# Side-chain choices in a minibinder against RraB

The target is ribonuclease E inhibitor RraB from Bacillaceae.

Target sequence: MFFKKRKFPRDEDGDVLHALDKYGCDFSVEQTVEFVIDVPNEISGIQVLEVLKTEGYRCELDHDEEEEMWTVYCFNDMMLTYEGIVEIQNKLRDLVHPLDGEIDGWGVGLEE

Starting binder sequence: MKKLTKEEKEEKAREIFKVNKRAAKKRWREMSDEEREEVKKNRGKDPDGVAGLLKFKLQGNIFFFNIKSPYAHLGKEAIKEYLKQ

The predicted pose of the binder on its target:
Amino acid sequence: MFFKKRKFPRDEDGDVLHALDKYGCDFSVEQTVEFVIDVPNEISGIQVLEVLKTEGYRCELDHDEEEEMWTVYCFNDMMLTYEGIVEIQNKLRDLVHPLDGEIDGWGVGLEE
Amino acid sequence: MKKLTKEEKEEKAREIFKVNKRAAKKRWREMSDEEREEVKKNRGKDPDGVAGLLKFKLQGNIFFFNIKSPYAHLGKEAIKEYLKQ
């Protein structure tokens, strides 16, 4: 078996993309990427939800009643490229930071 | 567990992520300032994995989440217990 040369930067986003490549992710098609945004309370969550919906994102606000944690999940169908992932996170960060939102990462599901 | 649709698997994956955050946040709250600084210094130094990567399987799907919060890795054991159910 021939190991592929690493084609992604060695940072948090690049490491995830590298792992996805190892597990057979098809980078030639769009994937539904879920971005995770922490917010401090319901009001911030609703404001983030409104801003992101105005920008055209599909998103949901979730409440963990046990820990009083609020999270906005933002979904984007996109090609999985390093530059694309970084760009979307930066765009989301700029939109949510004034509303006390913090980007906590992103996720993708693959079929085996 | 009954067979889940793709959407149900994705929803369940978010629940698993939430289990991780709950446990990690609790541990973080209980730490001293010195312990918290040590966690921050050691973030991403998981010897068996990609730093900040949460990976788990659910009914034929593999979910990958990048966790950027300084304490998110603290919940890995709670995920293990959750997945035994």

Every structure and binding effect described here is computed rather than measured.

## The binder's strands and neighboring loops

Problem. The starting binder is the current lead. A variant combines V50->L, at a loop residue touching target D15, with I79->V, at a helix 3 residue without lasting target contact. Is it predicted to bind worse?

Solution. No, it is predicted to be equivalent, and neither mutation is kept. L50 still meets target D15 and V79 remains uninvolved, so the interface probably gains little.

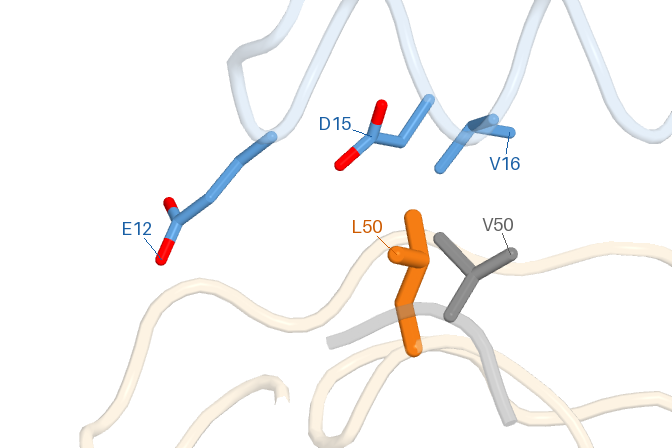
Binder V50->L with target E12, D15 and V16, showing the old side chain in gray, the new one in orange and target residues in blue. In every panel, a dashed line is a polar contact in that particular model; the text goes by what most predictions agree on, which may be fewer bonds.

Problem. Binder I62, in strand 2, rests against target Y23 and E112 and pairs its backbone with target L110. Does I62->V improve predicted binding?

Solution. No, it is roughly neutral and is set aside. Valine keeps these contacts, suggesting that the smaller branched side chain suffices, although binder K55 loses touch with target Y23.

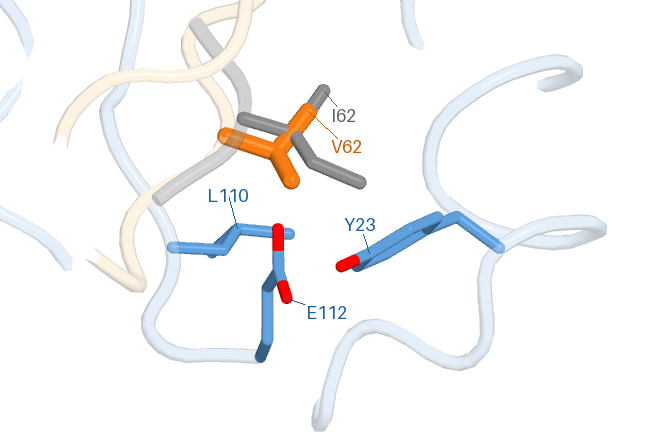
Binder I62->V with target Y23, L110 and E112.

Problem. F64->W and I67->R both alter strand 2. Binder F64 lies against target A19, L20, Y23 and L110, while binder I67 grazes target D104. Compared with the current lead, has predicted binding improved?

Solution. No, it is on a par, and the lead stands. R67 forms a salt bridge with target D104, but W64 loses target L110 and binder K55 loses target Y23. The new charge pair brings no evident net benefit.

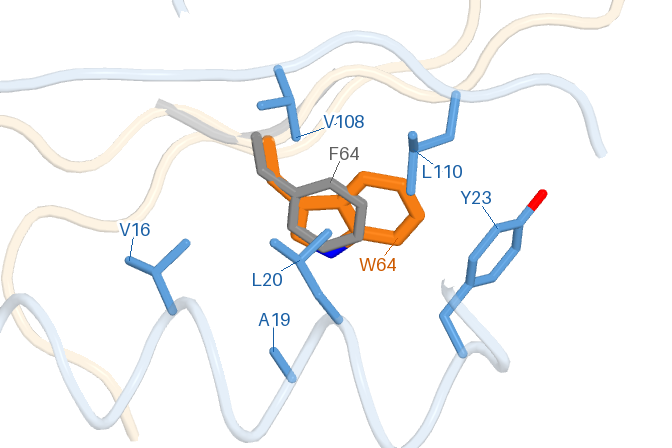
Binder F64->W with target V16, A19, L20, Y23, V108 and L110.

Problem. Binder L53, in strand 1, touches V16 on a target helix. Is the L53->W variant predicted to bind worse than the current lead?

Solution. No, it comes out equivalent and is not kept. Tryptophan also reaches target A19, but binder V50 and F65 lose target D15 and E34, respectively. These changes may cancel.

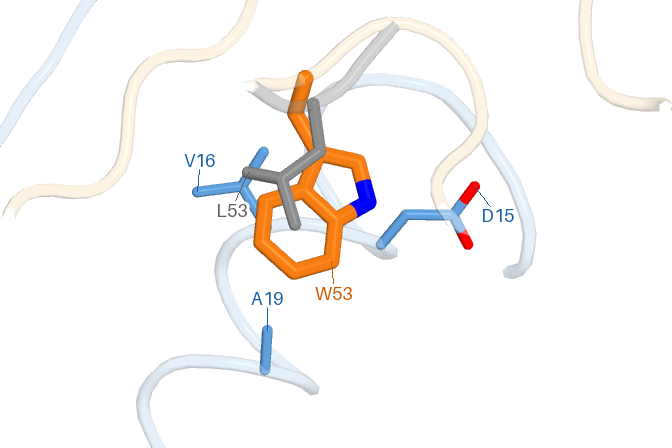
Binder L53->W with target D15, V16 and A19.

Problem. In strand 1, binder L53 touches target V16, and binder K55 lies against target Y23 and hydrogen-bonds to it. Do L53->M and K55->R together improve predicted binding?

Solution. No, the pair is roughly neutral and is dropped. Methionine adds contact with target A19, while arginine reproduces lysine's interactions. As with tryptophan, reaching that alanine seems insufficient.

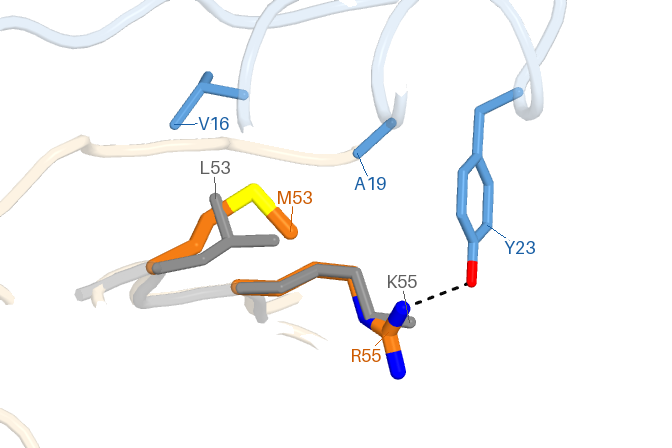
Binder L53->M and K55->R with target V16, A19 and Y23.

Problem. Binder G60, in the loop before strand 2, shares a backbone hydrogen bond with target E112. Does the G60->K variant have better predicted binding than the current lead?

Solution. No, it is on a par, so glycine stays. Lysine preserves the backbone bond without forming a salt bridge, which may explain the tie. Elsewhere, binder K3 pairs with target E111, while binder N61 loses target L110 and E111.

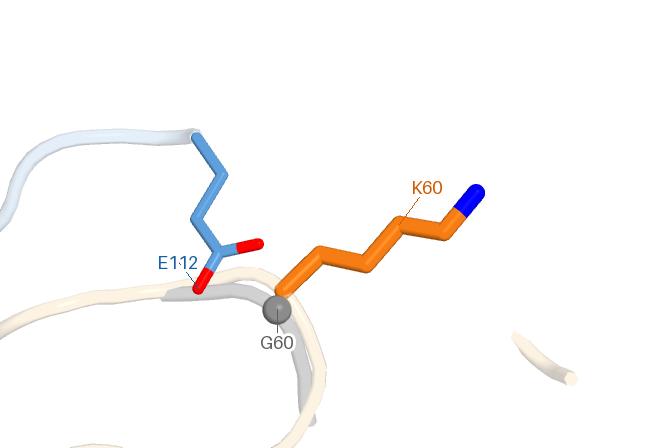
Binder G60->K with target E112.

Problem. Binder S69, in the loop after strand 2, hydrogen-bonds through its backbone to target D104. Is the S69->Q variant expected to bind worse?

Solution. No, predicted binding is equivalent, and serine stays. Glutamine makes the same bond, presumably because a backbone interaction asks little of the side chain.

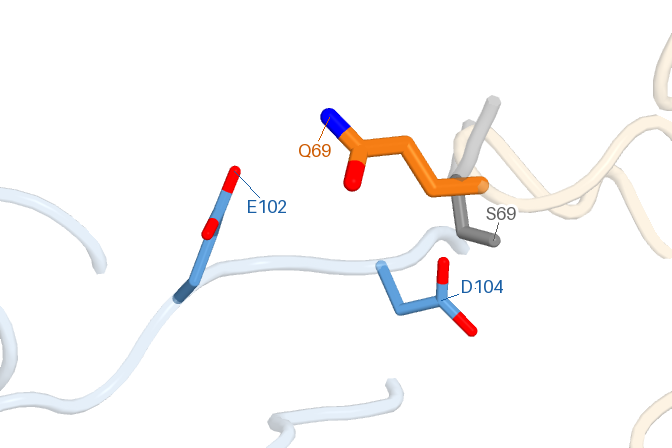
Binder S69->Q with target E102 and D104.

Problem. Binder G60 bonds to the backbone of target E112, and binder N61, opening strand 2, touches target L110 and E111. Do G60->Y and N61->L improve predicted binding?

Solution. No, they are roughly neutral together, and neither is kept. Y60 retains the backbone bond, while L61 touches only target E111. Uncharged side chains probably offer little to this acidic end of the target.

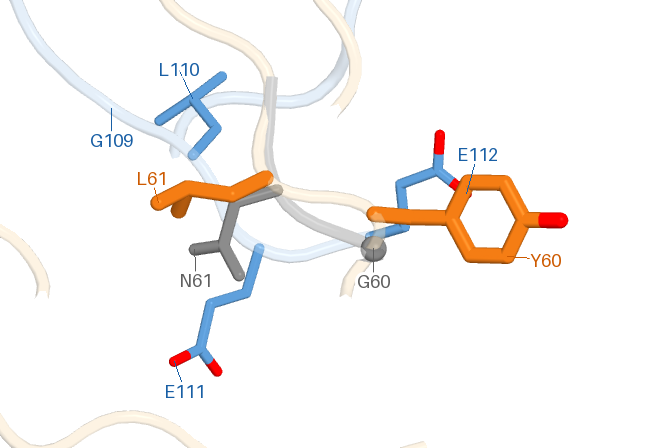
Binder G60->Y and N61->L with target G109, L110, E111 and E112.

Problem. F64->W now comes alone, replacing the binder ring that sits among target A19, L20, Y23 and L110. Compared with the current lead, has modelled binding improved?

Solution. No, it is on a par, and phenylalanine stays. Tryptophan keeps the backbone bond to target V108 but again loses target L110, and binder K55 again leaves target Y23. The larger ring seems tolerated without fitting better.

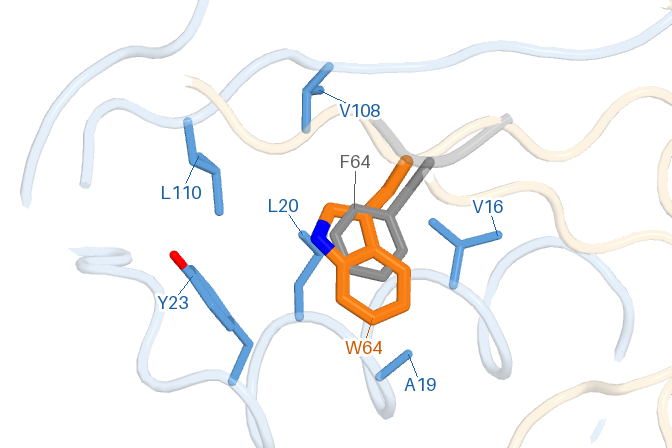
Binder F64->W with target V16, A19, L20, Y23, V108 and L110.

Problem. I62->T puts a polar side chain where the binder's isoleucine meets target Y23 and E112. Is this variant predicted to bind worse?

Solution. No, it is equivalent, and the lead is unchanged. Threonine gives up that packing, hydrogen-bonds to target E112 and keeps the backbone bond to target L110. The polar bond may compensate for the lost packing.

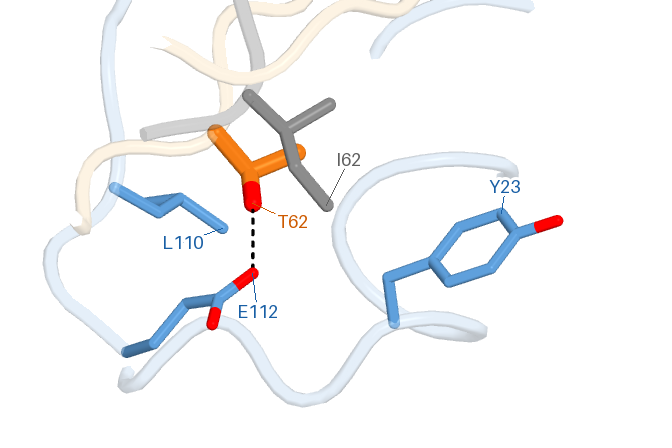
Binder I62->T with target Y23, L110 and E112.

## The target's acidic surface

Problem. Binder S69 engages target D104 through its backbone. Does S69->R improve predicted binding?

Solution. No, it is roughly neutral and is not kept. Arginine forms salt bridges with target D38 and D104, but the backbone bond disappears. That loss, or the cost of ordering a long side chain, may offset the attraction.

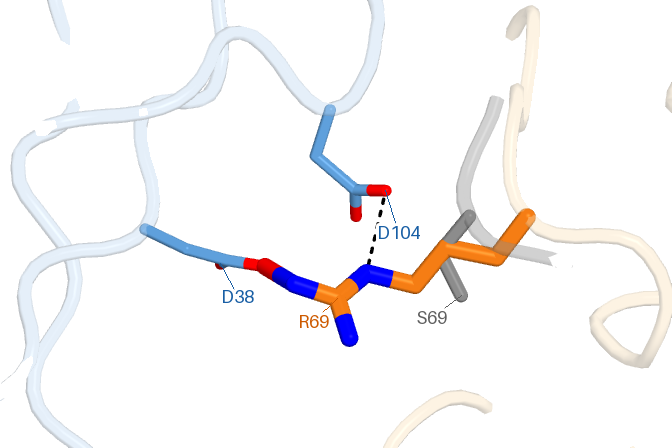
Binder S69->R with target D38 and D104.

Problem. Binder K25, on helix 1, leans against target M69. Relative to the current lead, does the K25->Y variant have improved predicted binding?

Solution. No, it is on a par, so lysine stays. Tyrosine touches the same methionine, suggesting that lysine's hydrocarbon stem serves as well as a ring.

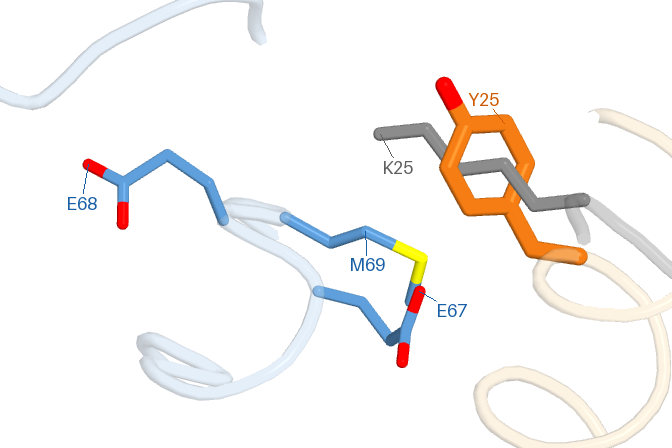
Binder K25->Y with target E67, E68 and M69.

Problem. Binder R22, on helix 1, forms salt bridges with target D64 and E66 and lies along target E66 and E67. Is the R22->H variant predicted to bind worse?

Solution. No, it is equivalent, and arginine stays. Histidine keeps the packing and replaces the salt bridges with hydrogen bonds. These acids apparently accept a polar partner without a full positive charge.

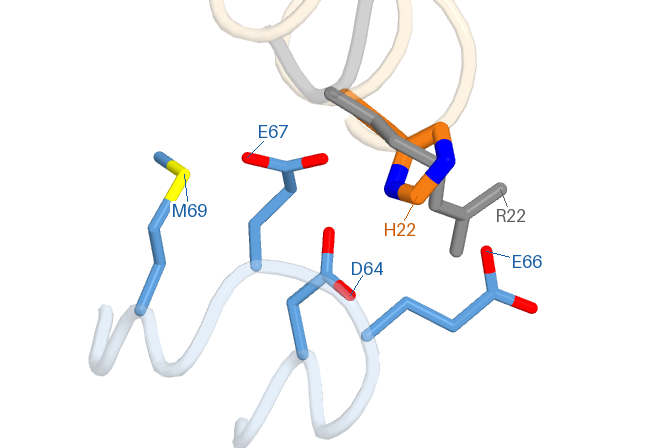
Binder R22->H with target D64, E66, E67 and M69.

## The paired strands and the adjacent target helix

Problem. In strand 2, binder I62 touches target Y23 and E112, and binder F65 touches target E34 and G107. Do I62->L and F65->Y improve predicted binding?

Solution. No, the pair is roughly neutral and is set aside. Both positions keep their contacts, and Y65 adds a hydrogen bond to target E34. That bond may merely replace one with water.

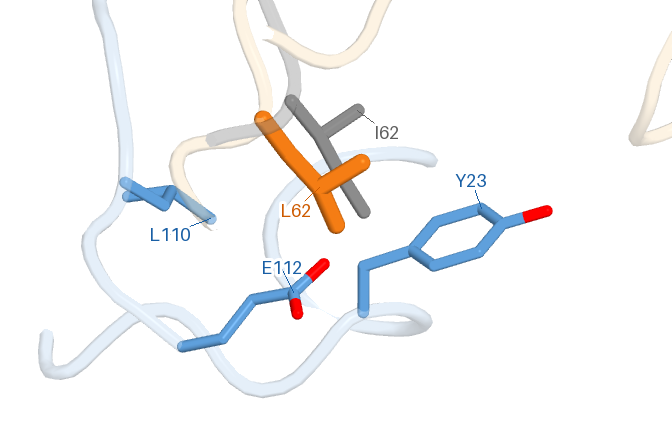
Binder I62->L with target Y23, L110 and E112.

Problem. Binder N61 rests against target L110 and E111. Compared with the current lead, does the N61->R variant have improved predicted binding?

Solution. Yes, predicted binding improves, and this variant becomes the current lead. Arginine forms a salt bridge with target E111 and a hydrogen bond to the backbone of target G109. Its reach and charged, hydrogen-bonding tip probably supply what asparagine and the earlier leucine cannot.

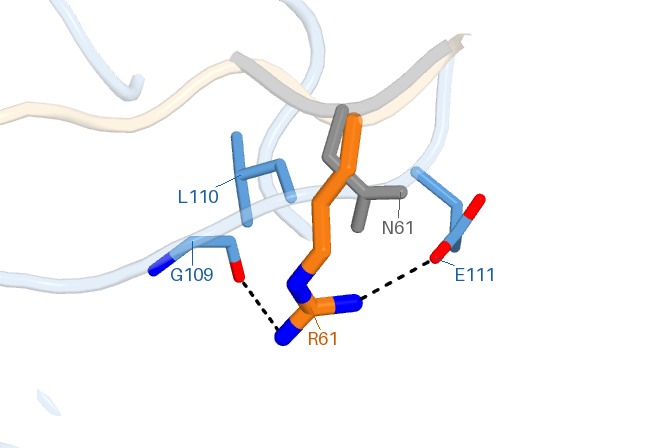
Binder N61->R with target G109, L110 and E111.

Problem. I62->V and I67->S are added to the lead carrying R61. Binder I62 touches target Y23 and E112, while binder I67 only brushes target D104. Is this variant predicted to bind worse?

Solution. No, it is predicted to bind far better, and both mutations are carried forward. S67 hydrogen-bonds to target D104, V62 keeps isoleucine's contacts, and binder F65 gains target V36, although binder K55 loses target Y23.

A small hydroxyl group plausibly suits the aspartate better than a hydrocarbon does. The earlier tie for I62->V alone points toward serine, but that comparison lacks R61 and serine is never tested alone, so the gain belongs to the pair.

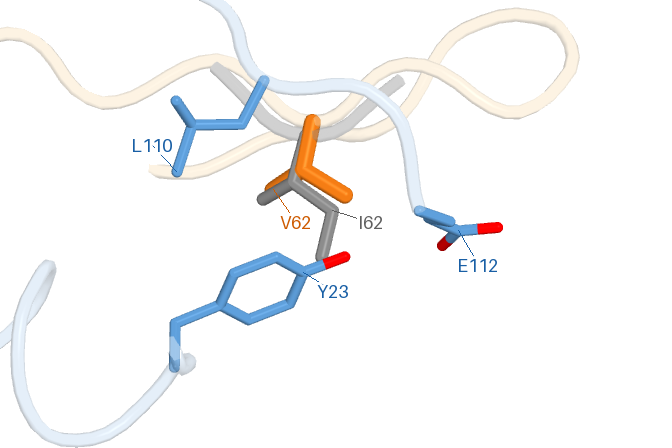
Binder I62->V with target Y23, L110 and E112.

Problem. Binder A51, in the loop before strand 1, makes only glancing contact with target D15. Does A51->P improve predicted binding?

Solution. Yes, and the mutation joins the current lead. Proline only skims target E12 and D15, so its contacts do not explain the gain. Its ring may stiffen the loop. Elsewhere, binder F65 trades target E34 for D104 and G105.

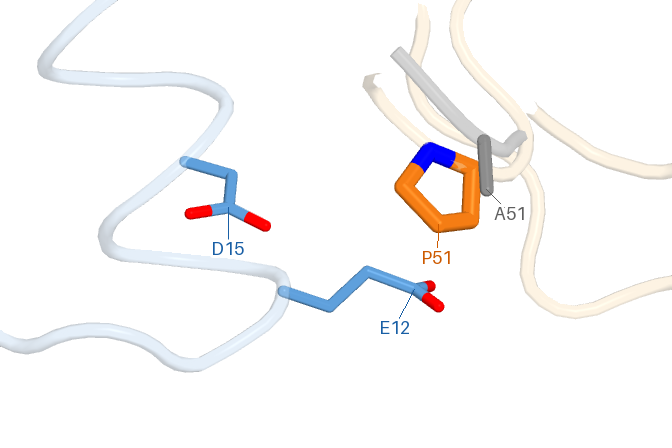
Binder A51->P with target E12 and D15.

Problem. Binder N66, in strand 2, touches target V16 and pairs its backbone with target W106. Does the N66->M variant have better predicted binding than the current lead?

Solution. No, it is on a par, and asparagine stays. Methionine keeps those interactions and also reaches target E12, but a nonpolar side chain probably gains little beside an acid.

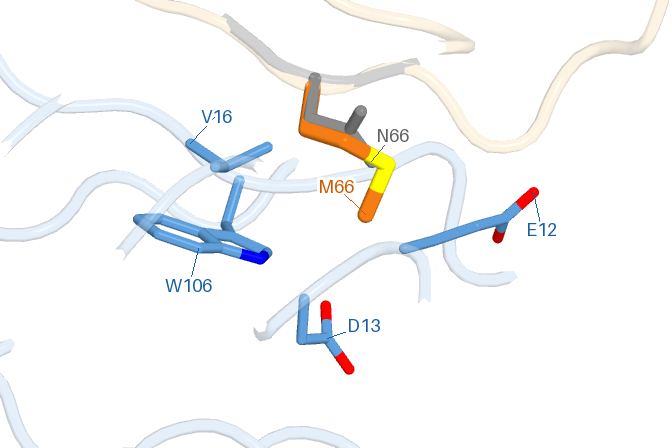
Binder N66->M with target E12, D13, V16 and W106.

## The whole interface

The best design carries A51->P, N61->R, I62->V and I67->S. It is predicted to bind far better than the starting binder, and its interface is modelled with confidence.

Final binder sequence: MKKLTKEEKEEKAREIFKVNKRAAKKRWREMSDEEREEVKKNRGKDPDGVPGLLKFKLQGRVFFFNSKSPYAHLGKEAIKEYLKQ

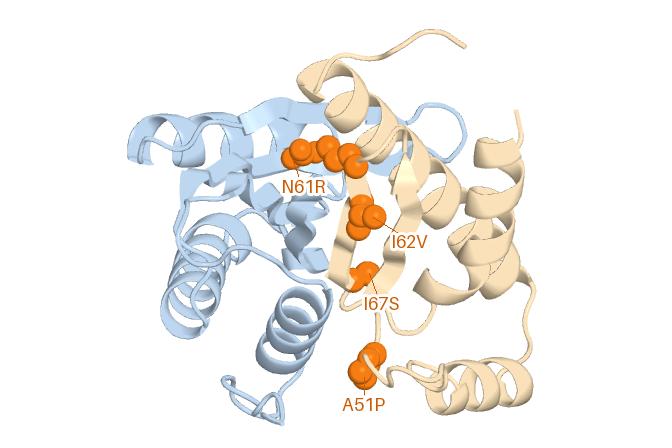
The final complex, with the target in pale blue, the binder in pale orange and side chains that differ from the start as orange spheres.

The predictions favor a binder that pairs its backbone with the target's terminal strand, joining binder positions 60, 62, 64, 66 and 68 to target E112, L110, V108, W106 and D104. Nonpolar side chains cover the neighboring helix, with binder F64 against target L20 and Y23 and binder L53 against target V16. Binder helix 1 supplies positive charge, setting R14, K18, K21, R22 and R29 against the target's acidic surface, although histidine also serves at 22.

Within that arrangement, the predictions favor arginine at binder position 61, facing target G109 and E111, and proline in the loop at 51. They also favor a small hydrogen-bonding serine at 67, facing target D104, in combination with valine at 62.

No variant is predicted to be plainly worse than its lead, so the changes to avoid are those that bring no return: extra bulk at binder positions 25, 53 or 64, and positive charge at 60 or 69 merely because a target acid lies nearby.